A glutamate stands out at this binding site: it carries a negative charge on a loop in a surface otherwise rich in arginines. It belongs to our target, a transcriptional regulator of the BlaI/MecI/CopY family, and the design facing it is a 77-residue minibinder.

Target sequence: MVTMSTEPTTPSPGPPPPPPGEDFLRLHHQICFSLHAASRAFGSVYRVVLKDLGLTYPQYLVMLVLWEHGELPVKRIGELLRLESGTLSPLLKRLDAAGLVHRERSAQDERSVTVRLTEQGTALREPALRVPQRIATATGLSLTEVTELRERLNRLTEALDTARLDD

Starting binder: SFADFVESVAGDNLDDELGFLAAADAIAKYERDNSGSDSYDSDDADPNSPAALMVDYYLDGPDDDPDEFLDRLLRAA

Predicted complex (target, then binder):
């Protein structure tokens, strides 16, 4: 027995729609709150997923840059991650102490430091390949959906960065 | 003041994994912009700066009382 025929039923009228202004003031309509909640949820998931690699999320970002680009000056890493040197320095010191990166002062400029992966840091890339898959699984989003969401978020960020708020 | 800025940025972000890094970086940028110095392109940032303390707190795992850490952070500012 595959199906039962059912006649479409018109649902009872629900409550009247709220006034337009009230709809916009509801919390679940607020993009800002949704972004906040998603950010916290991502953080929690990354903490679990990255524990298997022995990395925190900020350390993972540094590793991503080095896996892609190889040896780089600290300044370049900061530019790619959009991080100040004061923030990046302790991250790098911890990665160095963990044996994942080497920091070496430039022979030309003692204030300039380059960063490269160690053999251990290079090898960590293989198990890290599972991180994007685990994140995608946790979100339930397809690759296409992730790409579309990322692009929409990027456009939103740019719009807000350039927005002018006249009174 | 710098201490007021640190309190406003850090106070709501000590338990937010992704927001924590942004807060620490905002503090580091504020300090650089207001120091009158454009000298640092190095790994030698002050380990006792508020930004460095925040990053170390996160990396060590927050075993400390968050309120006690915030007080320590504001004293460094």
């Amino acid at each position: 027995m595959v199906t039962m025929s059912t006649e479409p039923t018109t649902p009872s009228p629900g409550p009247p729609p709220p006034p337009p202004g009230e709809d916009f003031l509801r919390l679940h309509h607020q993009i800002c709150f949704s972004l906040h909640a998603a950010s916290r949820a991502f953080g929690s998931v990354y903490r679990v997923v990255l524990k298997d690699l022995g990395l925190t999320y900020p350390q993972y970002l540094v590793m991503l840059v080095l896996w892609e680009h190889g040896e780089l000056p600290v300044k370049r890493i900061g530019e790619l991650l959009r991080l100040e040197s004061g923030t990046l320095s302790p991250l790098l010191k911890r990665l160095d102490a963990a044996g994942l990166v080497h920091r070496e002062r430039s022979a030309q400029d003692e204030r300039s430091v380059t960063v490269r992966l160690t053999e251990q840091g290079t090898a960590l890339r293989e198990p890290a390949l599972r991180v994007p898959q685990r994140i995608a699984t946790a979100t339930g989003l397809s690759l296409t959906e992730v790409t579309e969401l990322r692009e929409r978020l990027n456009r939103l960020t740019e719009a807000l960065d350039t927005a002018r708020l006249d009174d | 003041s710098f201490a007021d800025f640190v309190e406003s940025v850090a106070g709501d972000n000590l338990d937010d994994e992704l927001g924590f890094l942004a807060a620490a970086d905002a503090i580091a940028k504020y300090e650089r912009d207001n120091s009158g110095s454009d000298s640092y392109d190095s790994d030698d940032a002050d380990p006792n700066s508020p930004a460095a303390l925040m990053v170390d707190y996160y990396l060590d795992g927050p075993d400390d009382d968050p309120d006690e850490f915030l007080d320590r952070l504001l004293r460094a500012a």

All structures and binding outcomes here are computed rather than measured. Each mutant changes the binder and is compared with the parent, the best design up to that point.

## Mutant 1: E17L/D60S

Is E17L/D60S expected to increase affinity for the target?

Prediction: No, a decrease is expected. In the parent, Glu17 on helix 2 forms a salt bridge with the target's Arg47, and Asp60 on helix 3 forms another with its Arg94. The mutant has no reliable bound model. Removing both charge pairs is a plausible cause, though their effects can't be separated here.

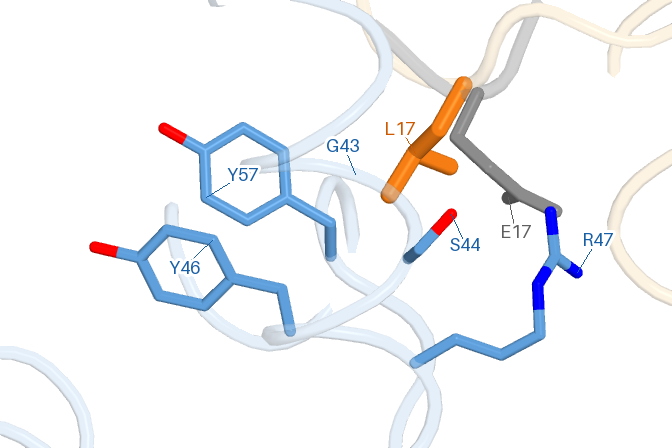
E17L near the target's Tyr46, Arg47 and Tyr57, with the old side chain gray, the new one orange and target residues blue. The close-ups each come from a single predicted structure, whose polar contacts are dashed; some don't hold up in repeat predictions, and the text doesn't count them.

## Mutant 2: K29E/D56T

I only have budget for variants that improve binding. Does K29E/D56T qualify?

Prediction: It doesn't; modelled binding is flat. Like the lysine before it, Glu29 rests against the site's loop glutamate, Glu84, but now brings a like charge close. Thr56 only grazes the target's Pro90. Small gains elsewhere, including binder Tyr40 against target Lys75, may offset any repulsion. The parent stays.

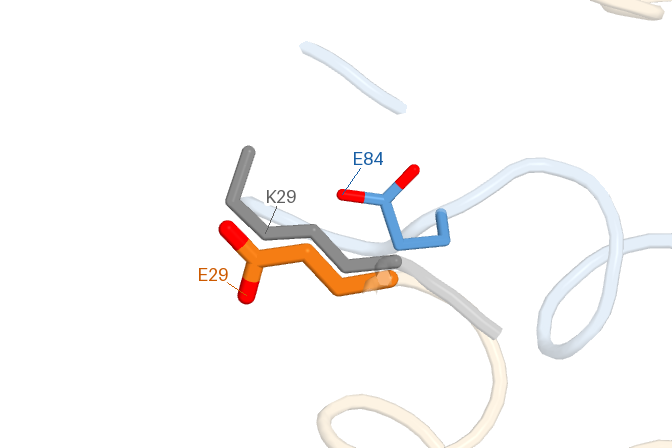
K29E beside the target's Glu84.

## Mutant 3: D15E/D25P

Should D15E/D25P go into the affinity-maturation round?

Prediction: No, it seems to undermine binding severely. The parent's Asp15, on a loop, pairs with the target's Arg40. Asp25, in helix 2, hydrogen-bonds to the target's Thr87 and Glu84 backbone. The mutant cannot be placed with confidence. Proline is the likelier culprit, since it can't make those bonds and tends to break helices.

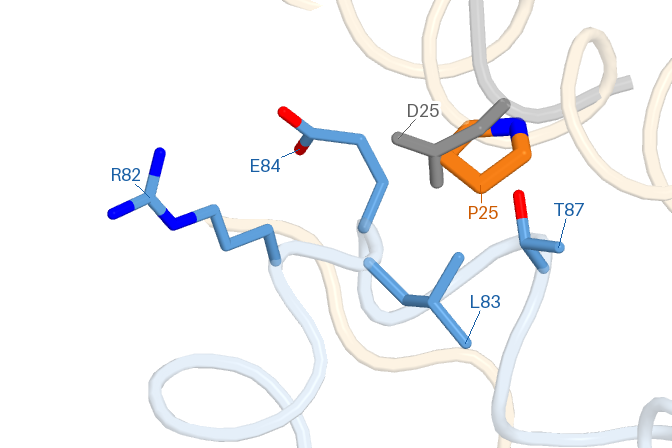
D25P laid onto the parent's pose, near the target's Leu83, Glu84 and Thr87.

## Mutant 4: A52L/L59K

Should A52L/L59K be considered a gain-of-binding variant?

Prediction: No, it is expected to lose binding. On the parent's helix 3, Ala52 skims the target's Gly86 and Pro90, while Leu59 nestles among its Thr56, Gln59, Leu91 and Arg94. No dependable complex emerges. Lysine probably fits poorly in that partly hydrophobic spot beside an arginine, though extra bulk at 52 could also hurt.

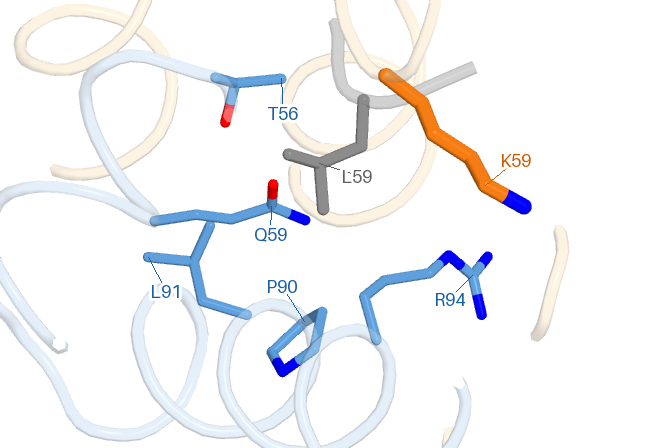
L59K among the target's Thr56, Gln59, Leu91 and Arg94.

## Mutant 5: D15A/K29P

For binding to the target, is D15A/K29P an upgrade or a downgrade?

Prediction: A downgrade. Alanine can't keep Asp15's salt bridge to the target's Arg40, and proline enters helix 2 where Lys29 meets the target's Glu84. With the binding mode left uncertain, either could be responsible.

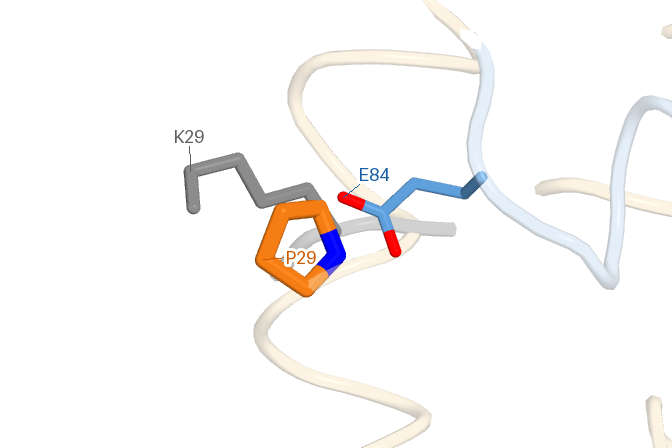
K29P laid onto the parent's pose, beside the target's Glu84.

## Mutant 6: A28E/Y58N

Is A28E/Y58N expected to raise affinity?

Prediction: No, little change is expected. Glu28 keeps alanine's contacts with the target's Glu84 and Gly86. Asn58 only brushes the target's Thr56 and Pro58, where tyrosine sits snugly. Meanwhile, binder Glu17 gains a hydrogen bond to the target's Tyr57 backbone, which may compensate. The parent stays.

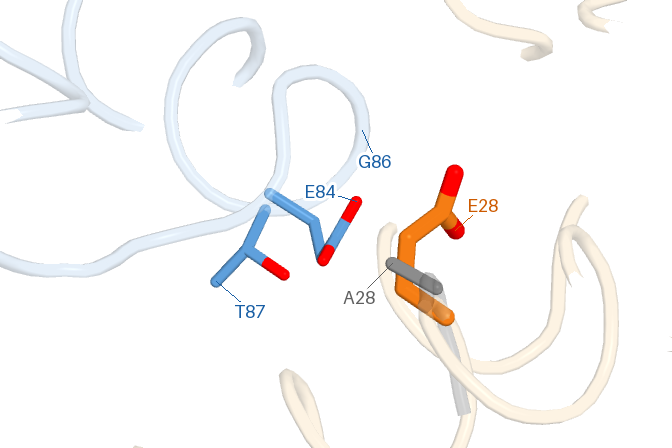
A28E near the target's Glu84, Gly86 and Thr87.

## Mutant 7: A52P/D60S

On a budget reserved for better binders, does A52P/D60S qualify?

Prediction: It doesn't; computed binding is level. Pro52 stays as marginal to the interface as alanine, and Ser60 replaces the salt bridge to the target's Arg94 with a hydrogen bond. Binder Asp41 also picks up a salt bridge with target Arg105. We keep the parent, but serine's tolerability here hints that E17L is the costlier half of mutant 1.

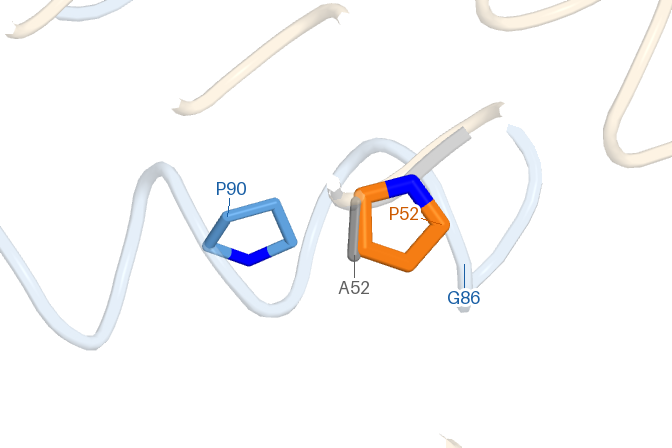
A52P near the target's Gly86 and Pro90.

## Mutant 8: D56N/P62L

Does D56N/P62L belong in the affinity-maturation round?

Prediction: Yes, it seems to boost binding. Asn56 on helix 3 lightly touches the target's Pro90 and Arg94, just as aspartate does, and loop position 62 makes no lasting contact as either residue. The contacts don't explain the gain. This mutant becomes the parent.

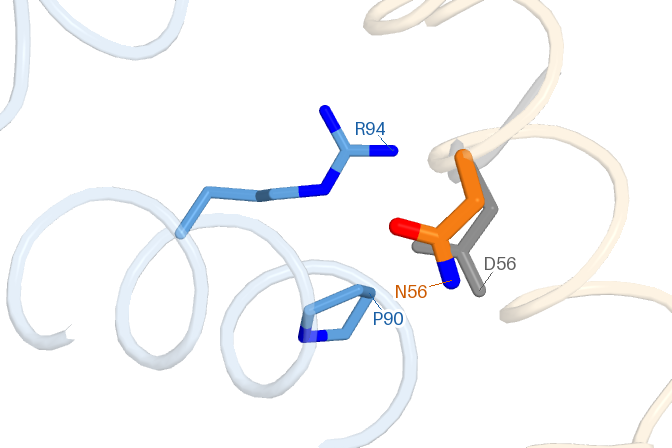
D56N near the target's Pro90 and Arg94.

## Mutant 9: A28E/D41L

Is A28E/D41L a gain-of-binding variant?

Prediction: No, it is expected to lose a great deal of binding. In the new parent, Ala28 lies against the target's Glu84 and Gly86, while loop residue Asp41 pairs with its Arg105 and leans on its Arg111. The mutant finds no convincing pose. Since A28E is tolerated in mutant 6, suspicion falls on trading an acid for leucine between two arginines.

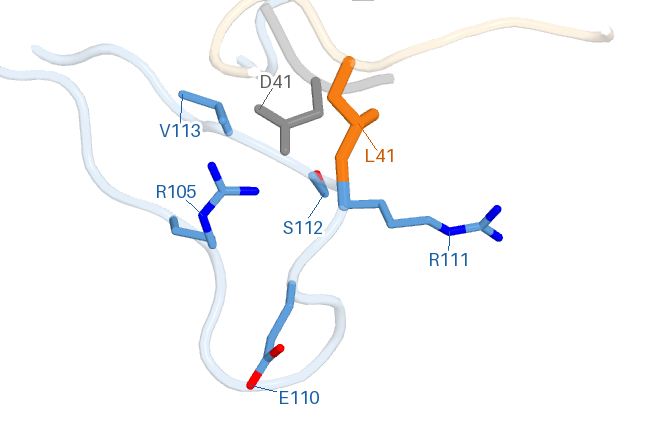
D41L near the target's Arg105, Arg111 and Val113.

## Mutant 10: A24R/L59R

Is A24R/L59R an upgrade or a downgrade for binding?

Prediction: A large downgrade. The parent's Ala24, on helix 2, just reaches the target's Thr87, and Leu59 fills the spot by its Leu91 and Arg94. The mutant's placement is unreliable. Like mutant 4, it puts a positive charge at 59, which suggests a shared problem, although Arg24 may add crowding.

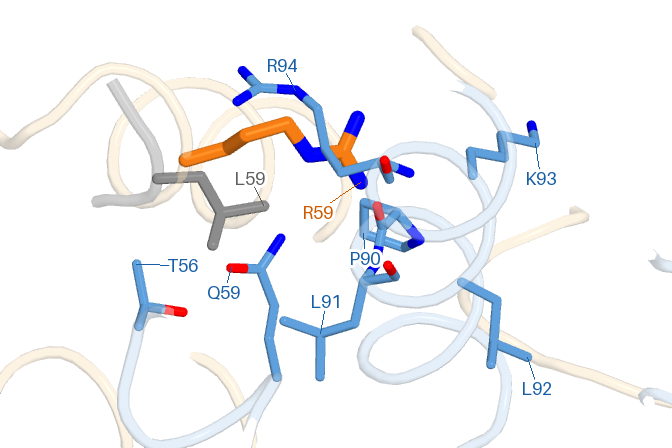
L59R laid onto the parent's pose, among the target's Thr56, Gln59, Leu91 and Arg94.

## Mutant 11: S39D/D43N

Should we expect higher affinity from S39D/D43N?

Prediction: No, no real change is expected. In the binder's long loop, Asp39 drops serine's faint contact with the target's Lys75. Asn43 gives up salt bridges to the target's Arg103 and Arg105, instead hydrogen-bonding to Arg103 and touching Val113. Charge at 43 therefore looks dispensable. The parent stays.

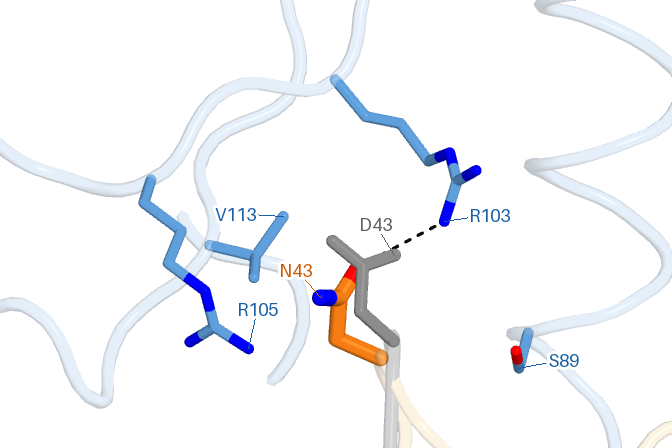
D43N near the target's Arg103, Arg105 and Val113.

## Mutant 12: D15E/A51M

If I can only pay for improved binders, does D15E/A51M make the cut?

Prediction: It doesn't; modelled binding goes down. Position 15 barely reaches the target's Arg40 with either acid. Met51 presses against the target's Gly86, Thr87 and Pro90, where alanine only skims Gly86, and binder Val55 loses contact with Thr87. The larger side chain may be nudging helix 3 out of place.

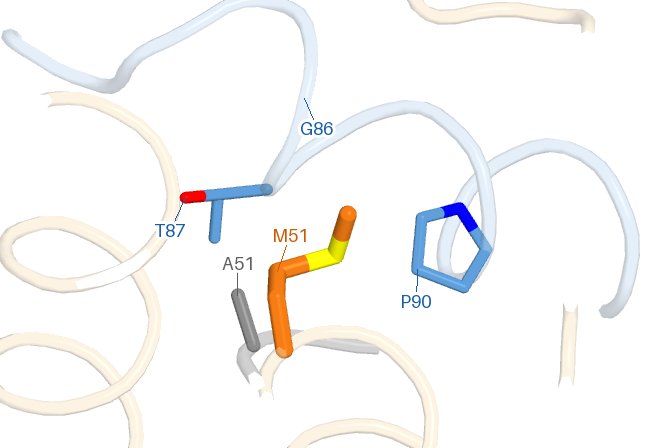
A51M against the target's Gly86, Thr87 and Pro90.

## Mutant 13: K29R/A45N

Should K29R/A45N go forward to affinity maturation?

Prediction: Optional; binding seems unaffected. Arg29 adds a salt bridge to lysine's contact with the target's Glu84. Loop residue Asn45 hydrogen-bonds to the target's Ser85 and settles against its Ser89, which alanine hardly reaches. Such polar contacts may only repay the cost of shedding water. The parent stays.

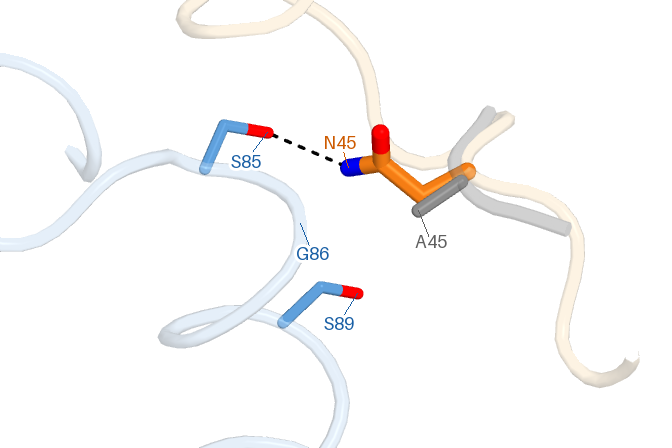
A45N near the target's Ser85, Gly86 and Ser89.

## Mutant 14: A51L/Y58F

Does A51L/Y58F count as a gain-of-binding variant?

Prediction: No, it is expected to lose binding. The parent's Ala51 sits near the target's Gly86, and Tyr58 rests on its Thr56 and Pro58. No trustworthy complex results. Phenylalanine keeps the ring, and mutant 6 tolerates a more drastic change at 58, so bulk at 51 is the likelier cause.

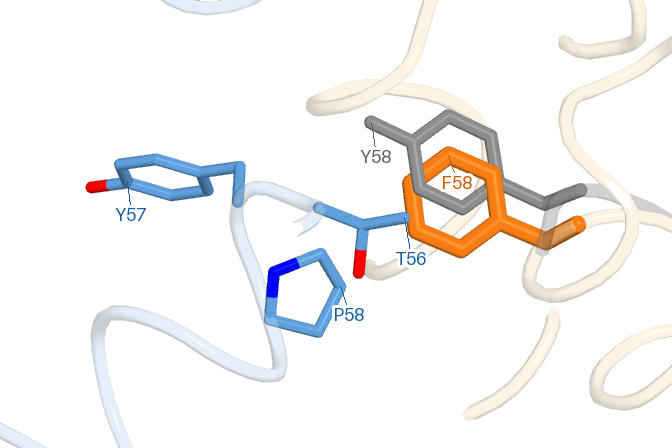
Y58F near the target's Thr56, Tyr57 and Pro58.

## Mutant 15: D25N/D43L

For target binding, is D25N/D43L a step up or down?

Prediction: A step up. Asn25 keeps aspartate's hydrogen bonds to the target's Thr87 and Glu84 backbone and adds one to its Arg82 backbone. Unlike aspartate, the amide can donate hydrogen bonds, and it removes a negative charge near Glu84.

Leu43 exchanges two salt bridges for packing against the target's Arg103 and Val113, plus a backbone hydrogen bond to Arg103. Binder Ser39 and Tyr40 gain contacts too. Either mutation could drive the gain, and both enter the new parent.

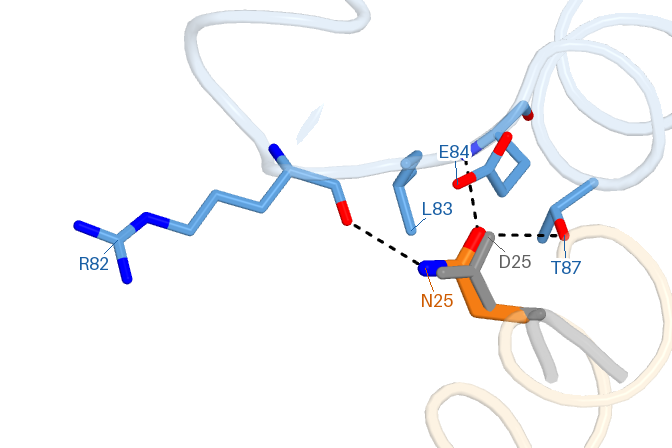
D25N near the target's Arg82, Leu83, Glu84 and Thr87.

## Mutant 16: L18Q/F20V

Is L18Q/F20V expected to strengthen binding?

Prediction: Yes, an increase is expected. On helix 2, Leu18 lies against the target's Ser39, Phe42 and Tyr57, whereas Gln18 merely grazes Ser39. Position 20 has no persistent contact before or after. Binder Leu43 gains the target's Glu104, but Glu17 and Leu21 lose some packing, so the contacts offer no clear explanation. This becomes the parent.

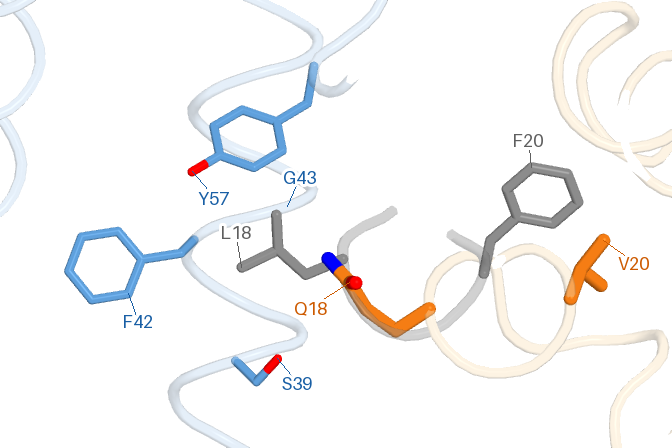
L18Q and F20V, with the target's Ser39, Phe42 and Tyr57.

## Mutant 17: F2L/L43D

With funds only for improved binding, does F2L/L43D qualify?

Prediction: It doesn't; computed binding falls. Position 2, on helix 1, stays off the interface. Restoring Asp43 recovers a salt bridge with the target's Arg103 and keeps contact with its Val113, but loses the backbone hydrogen bond and the packing on Arg103 and Glu104. Leucine seems to suit this strand surface better, although F2L could also affect the fold.

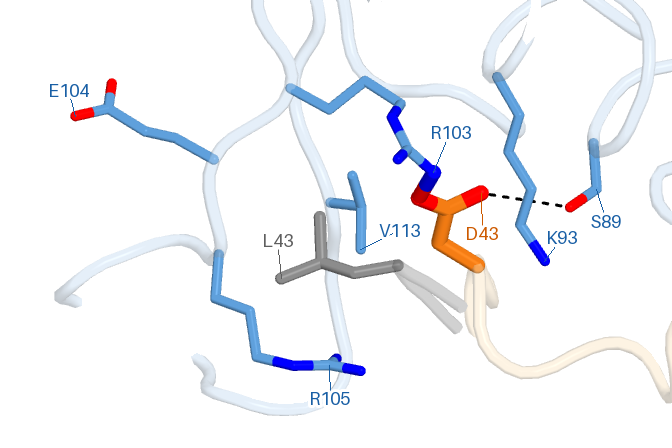
L43D near the target's Arg103, Glu104 and Val113.

## What this target wants

The best design is mutant 16, carrying L18Q/F20V/D25N/D43L/D56N/P62L. It has a confidently modelled interface and is predicted to bind far better than the start.

Final binder: SFADFVESVAGDNLDDEQGVLAAANAIAKYERDNSGSDSYDSLDADPNSPAALMVNYYLDGLDDDPDEFLDRLLRAA

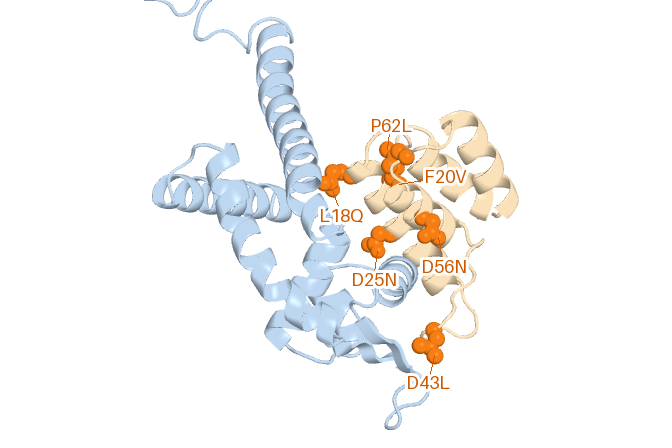
The final complex, with the target pale blue, the binder pale orange and side chains that differ from the start as orange spheres.

The predictions favor a hydrophobic center with polar partners around it. Binder Leu21 and Tyr58 cover the target's Pro58, while Val55 and Leu59 meet its Leu91. Acids at binder positions 16, 17 and 60 pair with the target's Arg40, Arg47 and Arg94, and Asn56 also hydrogen-bonds to Arg94.

Around the target's Glu84, the favored design offers neutral Asn25 for hydrogen bonds and Arg32 for a salt bridge, while position 29 is more forgiving. Along the target's strands, it keeps Asp41 near Arg105 and Arg111 and places Leu43 against Arg103 and Val113.

Because every mutant changes two positions, the cautions are inferences. The predictions argue against proline at 25 or 29, positive charge at 59, bulk at 51, and leucine in place of the acids at 17 or 41.